Target, an acyl carrier protein from unclassified Acidobacteriota: MSLEEKVIEAVAKVAKRKTGEVRLESSFDDLGMDSLDRVCLLFELEQAFDISIPETEAQGIQTVQDIITRLGPHLAPQGGAGRSS

Starting antibody Fv, numbered sequentially along each chain: VH: DVQLQESGPSLVKPSQTLSLTCSVTGDSISGDLWSWIRKFPGNRLEYMGYVLSPDVIYYNPSLKSRISITRDTSKNQYYLDLNSVTTEDTATYYCANLIRDYWGQGTLVTVSA VL: DIVLTQSPATLSVTPGNSVSLSCRASQSVDGYLHWYQQKSHESPRLLIKAASTRLSGIPSRFSGSGSGTDFTLSINSVETEDFGMYFCQQSAQLPLTFGGGTKLEIK

Folding the sequences together gives this model.
């Protein structure tokens, strides 16, 4: 499963949406994700990728694409045989 | 069906620690965000904090590090400890999962000498 | 902290009449504003989620509107079981905060 697919799946799970309803340009506000939902998403991502995300980095994340852009450097080397990053 | 039930003392003396348990039945508490809320005399509600995991916890700054929220997944319970209580901590305490709209029935804790 | 101001503090109404309850936020909460009902000796019950989404099982006489800072809960044709406290609550930022409540009582 690609980095993008894993991120989309996590966002869809927390937002209680079908994966097909979540796109990279989707904002968390468009998905109806409030402050508690965003805490749950951060936890889901940390668990899925076995990472720790500083609160300061989480502050700037507002779209699914922001997750890829901001977290990709931390995840890409381990995220899949080097081809999918 | 998911049910939440608060338990603990109804009377606590000033300077002591108020300790409450929320017992959850009908689903596992793992992977969900669990909150404590209190309602003062006069109907003012205050959000106290949450626990999601041992490392993901939030406390309302108004409680000035007097608060601790923990959980025990093997017992399917989560807990509130509020240190150094005063009469101003007299309130009805609720455990809740606000995302799923689950509330306990509430327990009145009176702080009195 | 985001302060939620509810008005009026008390609404006296004859059953069958319609009412509107106001909630004003000290800063924008976007659409992250929720309405609860609390009757005597009961826990709060979520009526309206995200400004306007009525939960399953909530009578259609309840509706919510607004965004940003100004929100309204409307009850068309109040019934005797509707009397009690109503609270708004924001979830745009932590700490979550509640309004001071509106008591709906029989006239």
């Amino acid at each position: 499963m690609s980095l993008e697919e894993k991120v989309i799946e996590a966002v869809a799970k927390v937002a209680k949406r079908k994966t097909g309803e979540v796109r990279l340009e989707s904002s968390f506000d468009d998905l109806g994700m409030d402050s508690l939902d965003r805490v749950c998403l951060l936890f889901e991502l940390e668990q899925a990728f076995d990472i720790s995300i500083p609160e300061t980095e989480a502050q700037g994340i507002q779209t699914v694409q922001d997750i890829i852009t901001r977290l990709g450097p931390h995840l890409a080397p381990q995220g899949g045989a080097g081809r999918s990053s | 069906d998911v049910q939440l039930q608060e338990s603990g003392p109804s009377l606590v003396k000033p300077s002591q620690t108020l300790s409450l348990t929320c017992s959850v039945t009908g689903d596992s508490i793992s992977g969900d965000l669990w909150s404590w809320i209190r309602k003062f005399p006069g109907n003012r509600l205050e959000y106290m904090g949450y626990v999601l995991s041992p490392d993901v916890i939030y406390y309302n700054p108004s409680l000035k590090s007097r608060i601790s929220i923990t959980r025990d997944t093997s017992k399917n319970q989560y807990y509130l400890d509020l240190n150094s209580v005063t009469t101003e901590d007299t309130a009805t305490y609720y455990c809740a999962n606000l995302i799923r709209d689950y509330w306990g029935q509430g327990t009145l804790v009176t702080v009195s000498a | 902290d985001i302060v939620l101001t509810q008005s009026p503090a008390t609404l006296s109404v004859t059953p069958g009449n319609s009412v509107s309850l106001s909630c004003r936020a000290s800063q924008s909460v976007d659409g992250y504003l929720h309405w609860y009902q609390q009757k005597s000796h009961e826990s709060p019950r979520l009526l309206i989620k995200a400004a306007s989404t009525r939960l399953s099982g909530i009578p259609s006489r309840f509706s919510g509107s607004g965004s940003g800072t100004d929100f309204t809960l409307s009850i068309n044709s109040v019934e005797t079981e509707d009397f009690g406290m109503y609270f708004c609550q924001q979830s745009a930022q932590l700490p979550l905060t509640f309004g001071g409540g509106t008591k709906l009582e029989i006239k």

All structures and binding outcomes here came from prediction rather than measurement.

## Mutant 1

Light-chain Q93E versus the starting design: stronger predicted binding. In CDR-L3, both Gln93 and Glu93 only grazed target Ser35, so the contacts did not explain the gain. This mutant became the template, the design on which the next substitutions were made.

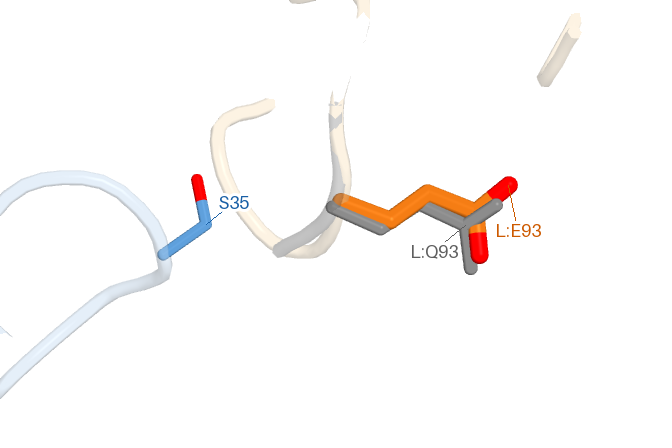
Light-chain Q93E near target Ser35, with the old side chain gray, the new one orange and the target blue. These views use one predicted model apiece and draw its polar contacts as dashes; the text goes by what most predictions agree on, which may be fewer bonds.

## Mutant 2

With heavy-chain L98V+I99F and light-chain Y32L+S91A, we saw much looser predicted binding. In the template, the two CDR-H3 residues packed against target Leu36. Light-chain Tyr32, in CDR-L1, hydrogen-bonded to target Asp29, Arg38 and the Met33 backbone, and light-chain Ser91 to target Asp34 and Ser35. Losing both hydroxyls may have mattered, but the mutant could not be placed reliably.

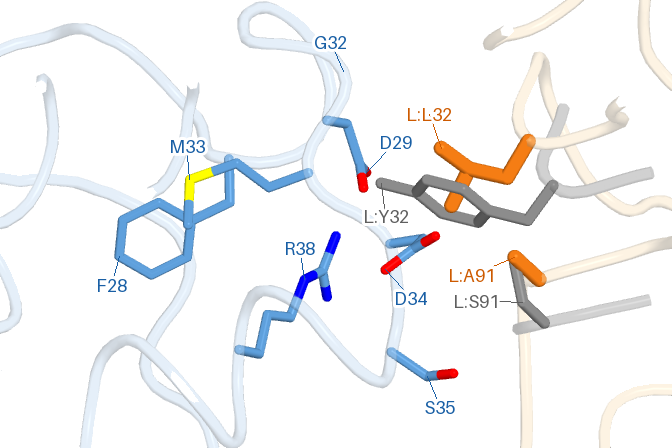
Light-chain Y32L+S91A with target Asp29, Met33, Asp34, Ser35 and Arg38.

## Mutant 3

Heavy-chain V56W+I99K with light-chain Y32V+L94S was predicted to impair binding severely. Heavy-chain Trp56 packed against target Val39, Leu42 and Glu46, and Lys99 formed a salt bridge with target Asp37. Light-chain Val32, however, kept only packing on target Asp34. Losing the tyrosine's hydrogen bonds and broad ring plausibly outweighed the gains.

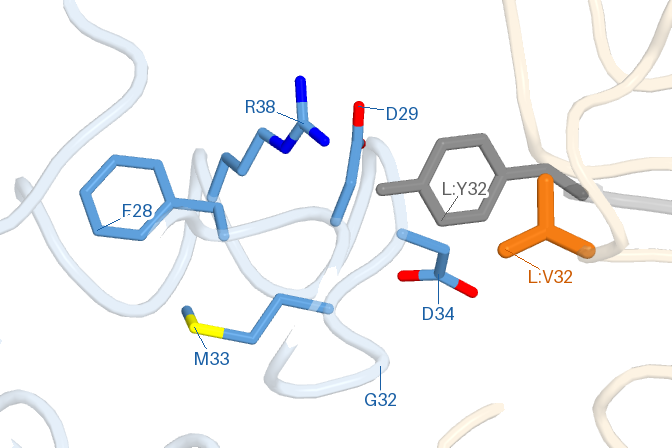
Light-chain Y32V with target Asp29, Gly32, Met33, Asp34 and Arg38.

## Mutant 4

For heavy-chain R100K, predicted binding deteriorated relative to the template. Neither side chain held a steady target contact. Since the charge was conserved, arginine's shape or hydrogen bonding may have supported CDR-H3 itself.

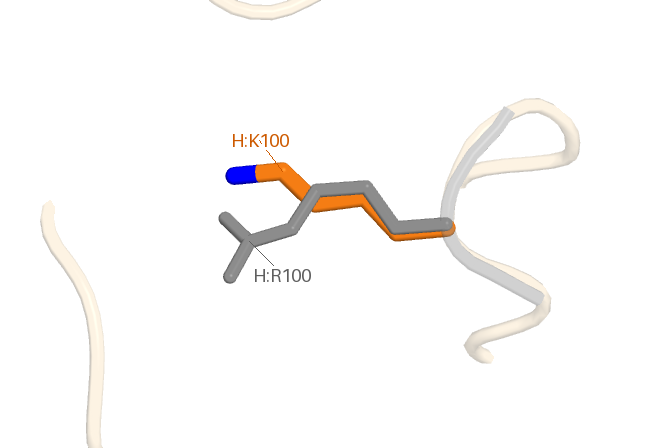
Heavy-chain R100K, with no target residue close enough to draw.

## Mutant 5

Heavy-chain L98Y+I99A with light-chain S91Q+E93Y versus the template: far weaker predicted binding. No trustworthy pose emerged. The substitutions changed the size of both CDR-H3 residues lying against target Leu36 and lengthened the small light-chain serine beside target Asp34. A disturbed fit was plausible at either site.

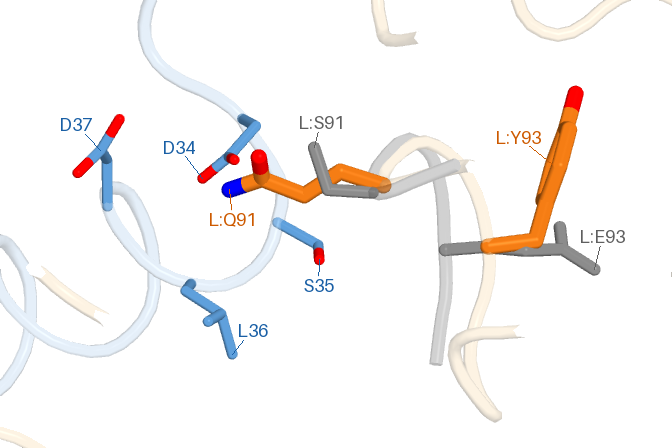
Light-chain S91Q+E93Y laid onto the template's pose, with target Asp34, Ser35, Leu36 and Asp37.

## Mutant 6

Introducing heavy-chain I99Q gave tighter predicted binding. Ile99 had packed against target Leu36, and Gln99 kept that contact while adding a hydrogen bond to target Asp37. Glutamine probably suited this border between hydrophobic and acidic surface, its methylenes serving one and its amide the other. This mutant became the template.

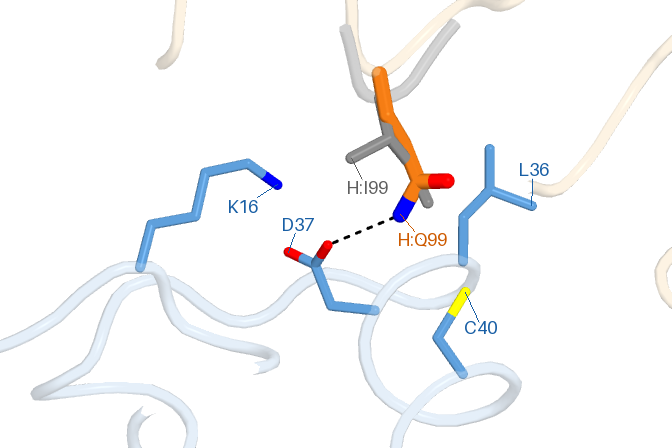
Heavy-chain I99Q with target Lys16, Leu36, Asp37 and Cys40.

## Mutant 7

Heavy-chain Y50G+L52Y with light-chain D30F+E93S greatly impaired modelled binding. In CDR-H2, Gly50 gave up the tyrosine's packing on target Leu36 and Val39, while neighbouring Ser53 lost target Phe43. Heavy-chain Tyr52 gained a hydrogen bond to target Glu44, and light-chain Phe30 removed a like-charge pairing with target Asp29. These gains apparently could not offset the lost packing.

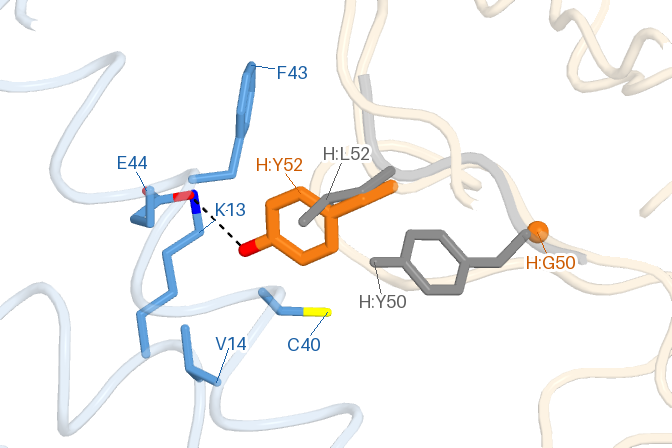
Heavy-chain L52Y+Y50G, the old binder laid onto the new pose, with target Cys40, Phe43 and Glu44.

## Mutant 8

For heavy-chain L52H with light-chain Y32T+A92D+L94M, predicted binding deteriorated sharply. Heavy-chain His52 kept target Phe43 but lost Cys40. Light-chain Thr32, like valine earlier, retained only packing on target Asp34, its hydroxyl presumably too short-reaching to replace tyrosine's. Light-chain Asp92 merely brushed target Ser35, while Met94 added packing on target Ser35 and Leu36.

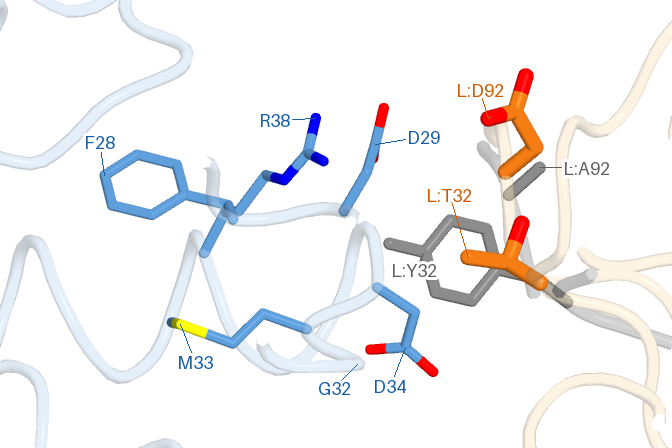
Light-chain Y32T+A92D with target Asp29, Met33, Asp34 and Arg38.

## Mutant 9

Heavy-chain L52P versus the template: much weaker predicted binding. Leu52 had packed against target Cys40 and Phe43, whereas proline reached only Phe43. Light-chain Tyr32 also lost its hydrogen bond to target Arg38. Proline's short ring and constrained backbone may have reshaped CDR-H2 and shifted the pose.

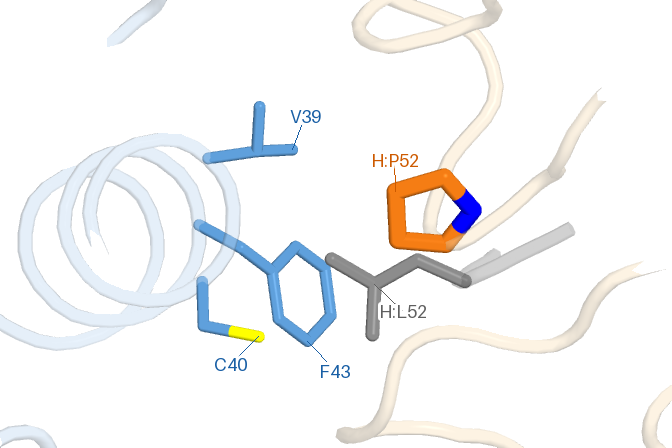
Heavy-chain L52P with target Val39, Cys40 and Phe43.

## Mutant 10

With heavy-chain L52Y alone, we saw looser predicted binding. Tyrosine packed against target Cys40 and Phe43 just as leucine had, without the Glu44 hydrogen bond of mutant 7. The contacts left the loss unexplained, though a rigid ring may have fitted less well than a branched aliphatic chain.

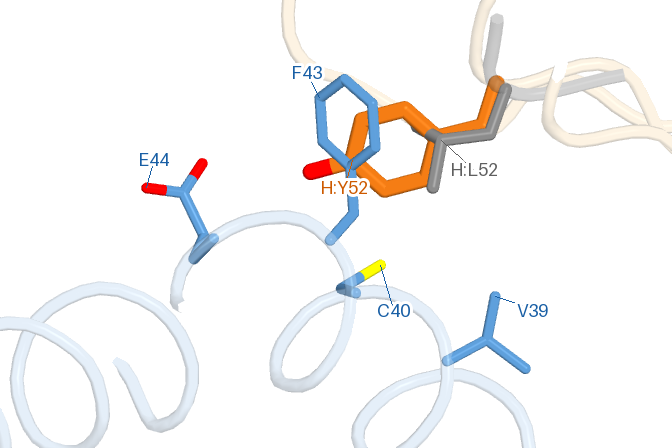
Heavy-chain L52Y with target Val39, Cys40, Phe43 and Glu44.

## Mutant 11

Heavy-chain D55R+V56I+L98I with light-chain D30N was predicted to improve binding. In CDR-H2, Asp55 had made no steady contact, but Arg55 formed a salt bridge with target Glu46, packed on target Ser52 and hydrogen-bonded to the target Ile53 backbone. Heavy-chain Ile56 added target Leu42 to its Phe43 contact, and Ile98 packed more firmly on target Leu36.

Light-chain Asn30 removed the negative charge near target Asp29, although light-chain Tyr32 lost its bond to target Arg38. Better charge matching and fuller packing were both plausible causes, but no substitution was tested alone. All four entered the template.

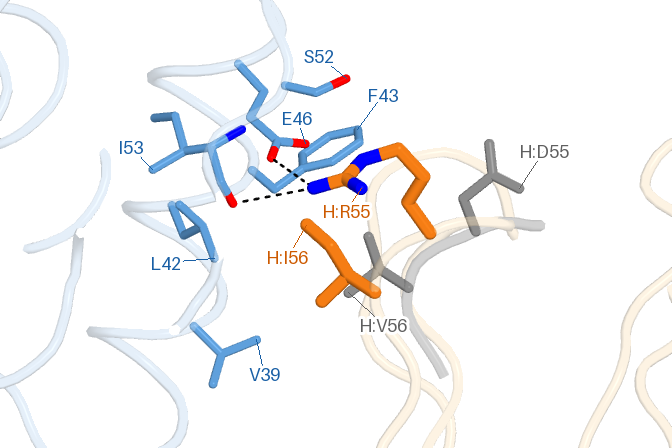
Heavy-chain V56I+D55R with target Leu42, Phe43, Glu46, Ser52 and Ile53.

## Mutant 12

For heavy-chain G31W+I56G with light-chain S91H+E93T, computed binding fell steeply. Light-chain His91 preserved the serine's contacts, and Trp31 in CDR-H1 packed on target Phe43 and Gln47. Heavy-chain Gly56, though, lost target Leu42 and Phe43, while Leu33 and Leu52 lost target Val39 and the Arg55 salt bridge broke. The isoleucine may have steadied this whole edge.

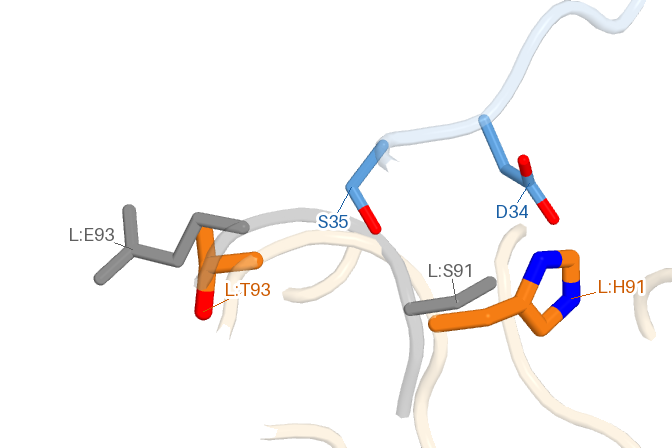
Light-chain S91H+E93T with target Asp34 and Ser35.

## Mutant 13

Heavy-chain L33F+S53F+Q99H with light-chain H34L versus the template: far weaker predicted binding. In CDR-H1, Phe33 kept leucine's contacts with target Leu36, Val39 and Cys40, but heavy-chain Phe53 only skimmed target Phe43, where serine had packed. Heavy-chain His99 still bonded to target Asp37, yet both it and Ile98 lost target Leu36. Light-chain Leu34 lost a marginal contact with target Asp34. The added rings may have prevented close seating.

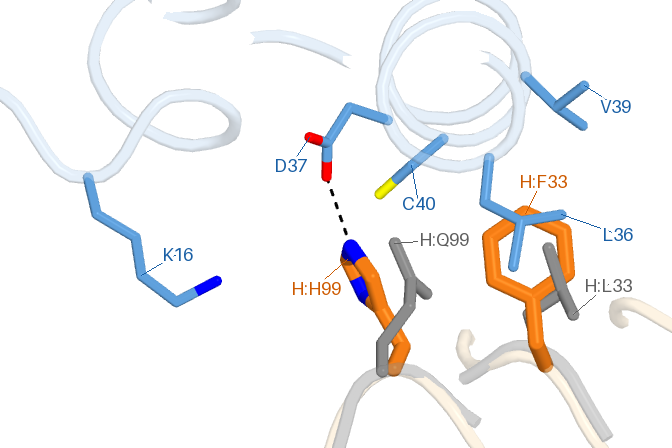
Heavy-chain L33F+Q99H with target Leu36, Asp37, Val39 and Cys40.

## Mutant 14

Introducing heavy-chain G31S+L52Y with light-chain S91A+L94N gave much looser predicted binding. Light-chain Ala91 kept the backbone-mediated bonds to target Ser35 but lost the hydrogen bond to target Asp34. Light-chain Asn94 gained one to target Ser35, and heavy-chain Tyr52 added target Cys40. The missing hydroxyl was a suspect, as was Tyr52, already unfavorable alone, but the contacts hardly explained so large a drop.

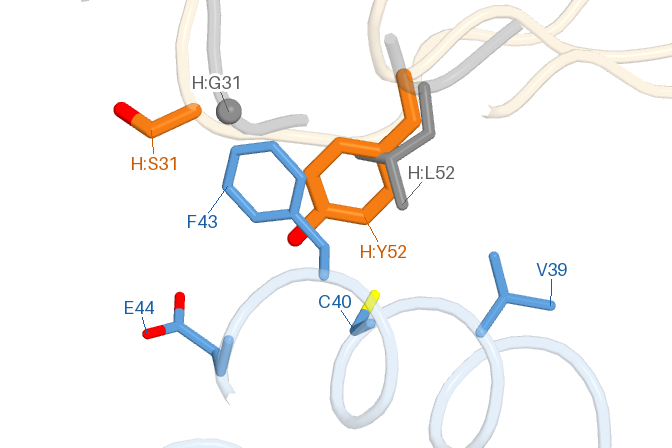
Heavy-chain L52Y+G31S with target Val39, Cys40, Phe43 and Glu44.

## Mutant 15

Light-chain L94I made essentially no difference to predicted binding. Leucine had lightly touched target Ser35, Leu36 and Val39, whereas isoleucine packed against the first two. This CDR-L3 position seemed to accept either isomer, and the template kept leucine.

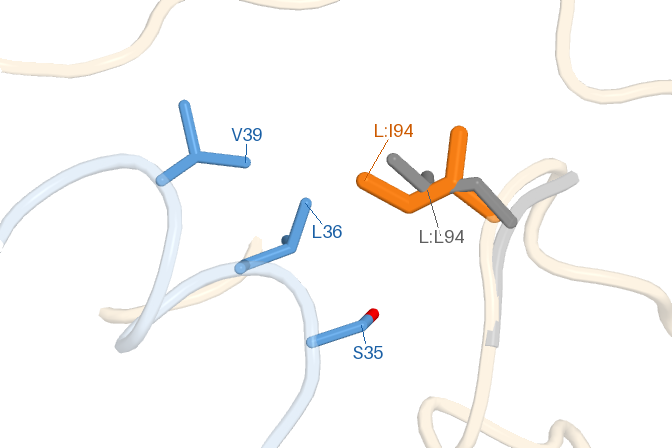
Light-chain L94I with target Ser35, Leu36 and Val39.

## Mutant 16

For heavy-chain G31R+Y50D with light-chain N30Q+A92L, predicted binding deteriorated. Heavy-chain Arg31 packed on target Phe43 and formed a salt bridge with target Glu44, but also approached the like-charged target Lys13. Heavy-chain Asp50 retained little of tyrosine's packing on target Leu36 and Val39, and a carboxylate probably suited that hydrophobic surface poorly. The substituted light-chain residues stayed marginal, while nearby Tyr32 lost target Asp29.

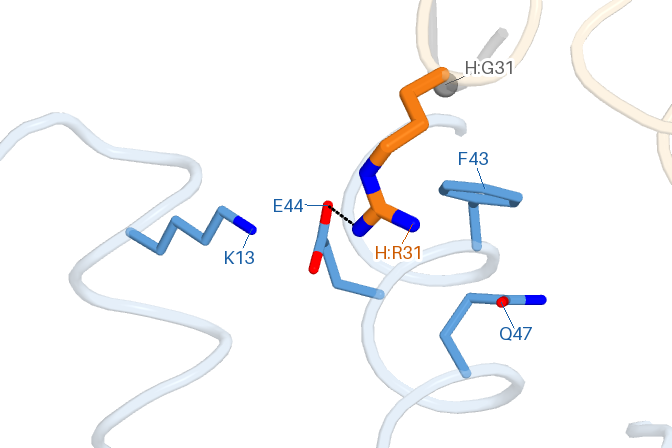
Heavy-chain G31R with target Lys13, Phe43, Glu44 and Gln47.

## The overall best design

Mutant 11 was predicted to bind far better than the starting design, with a confidently modelled interface. It carried heavy-chain D55R+V56I+L98I+I99Q and light-chain D30N+Q93E.

Its sequence: VH: DVQLQESGPSLVKPSQTLSLTCSVTGDSISGDLWSWIRKFPGNRLEYMGYVLSPRIIYYNPSLKSRISITRDTSKNQYYLDLNSVTTEDTATYYCANIQRDYWGQGTLVTVSA VL: DIVLTQSPATLSVTPGNSVSLSCRASQSVNGYLHWYQQKSHESPRLLIKAASTRLSGIPSRFSGSGSGTDFTLSINSVETEDFGMYFCQQSAELPLTFGGGTKLEIK

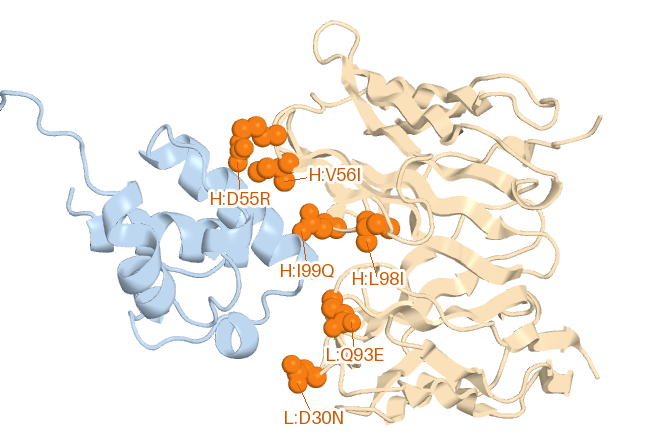
The final complex, target pale blue and binder pale orange, with side chains that differ from the start as orange spheres.

The predictions favored hydrophobic cover for the helical target surface of Leu36, Val39, Cys40, Leu42 and Phe43. Heavy-chain Leu33, Tyr50, Leu52, Ile56 and Ile98 supplied it, helped by the small heavy-chain Ser53 and by light-chain Leu96.

Around that patch, they favored hydrogen-bond donors and positive charge facing the target's acidic residues: light-chain Tyr32 for Asp29 and the adjoining loop, light-chain Ser91 for Asp34 and Ser35, heavy-chain Gln99 for Asp37, and heavy-chain Arg55 for Glu46. Of these, only Gln99 was tested alone. The best design also had a neutral light-chain residue 30, glutamate at light-chain 93, and leucine at light-chain 94, where isoleucine did as well.

Single substitutions argued against proline or tyrosine at heavy-chain 52 and lysine at heavy-chain 100. Combined ones suggested, less firmly, avoiding any replacement of light-chain Tyr32 or Ser91 and any stripping back of heavy-chain Tyr50 or Ile56. New peripheral contacts did not rescue predicted binding when these central ones were lost.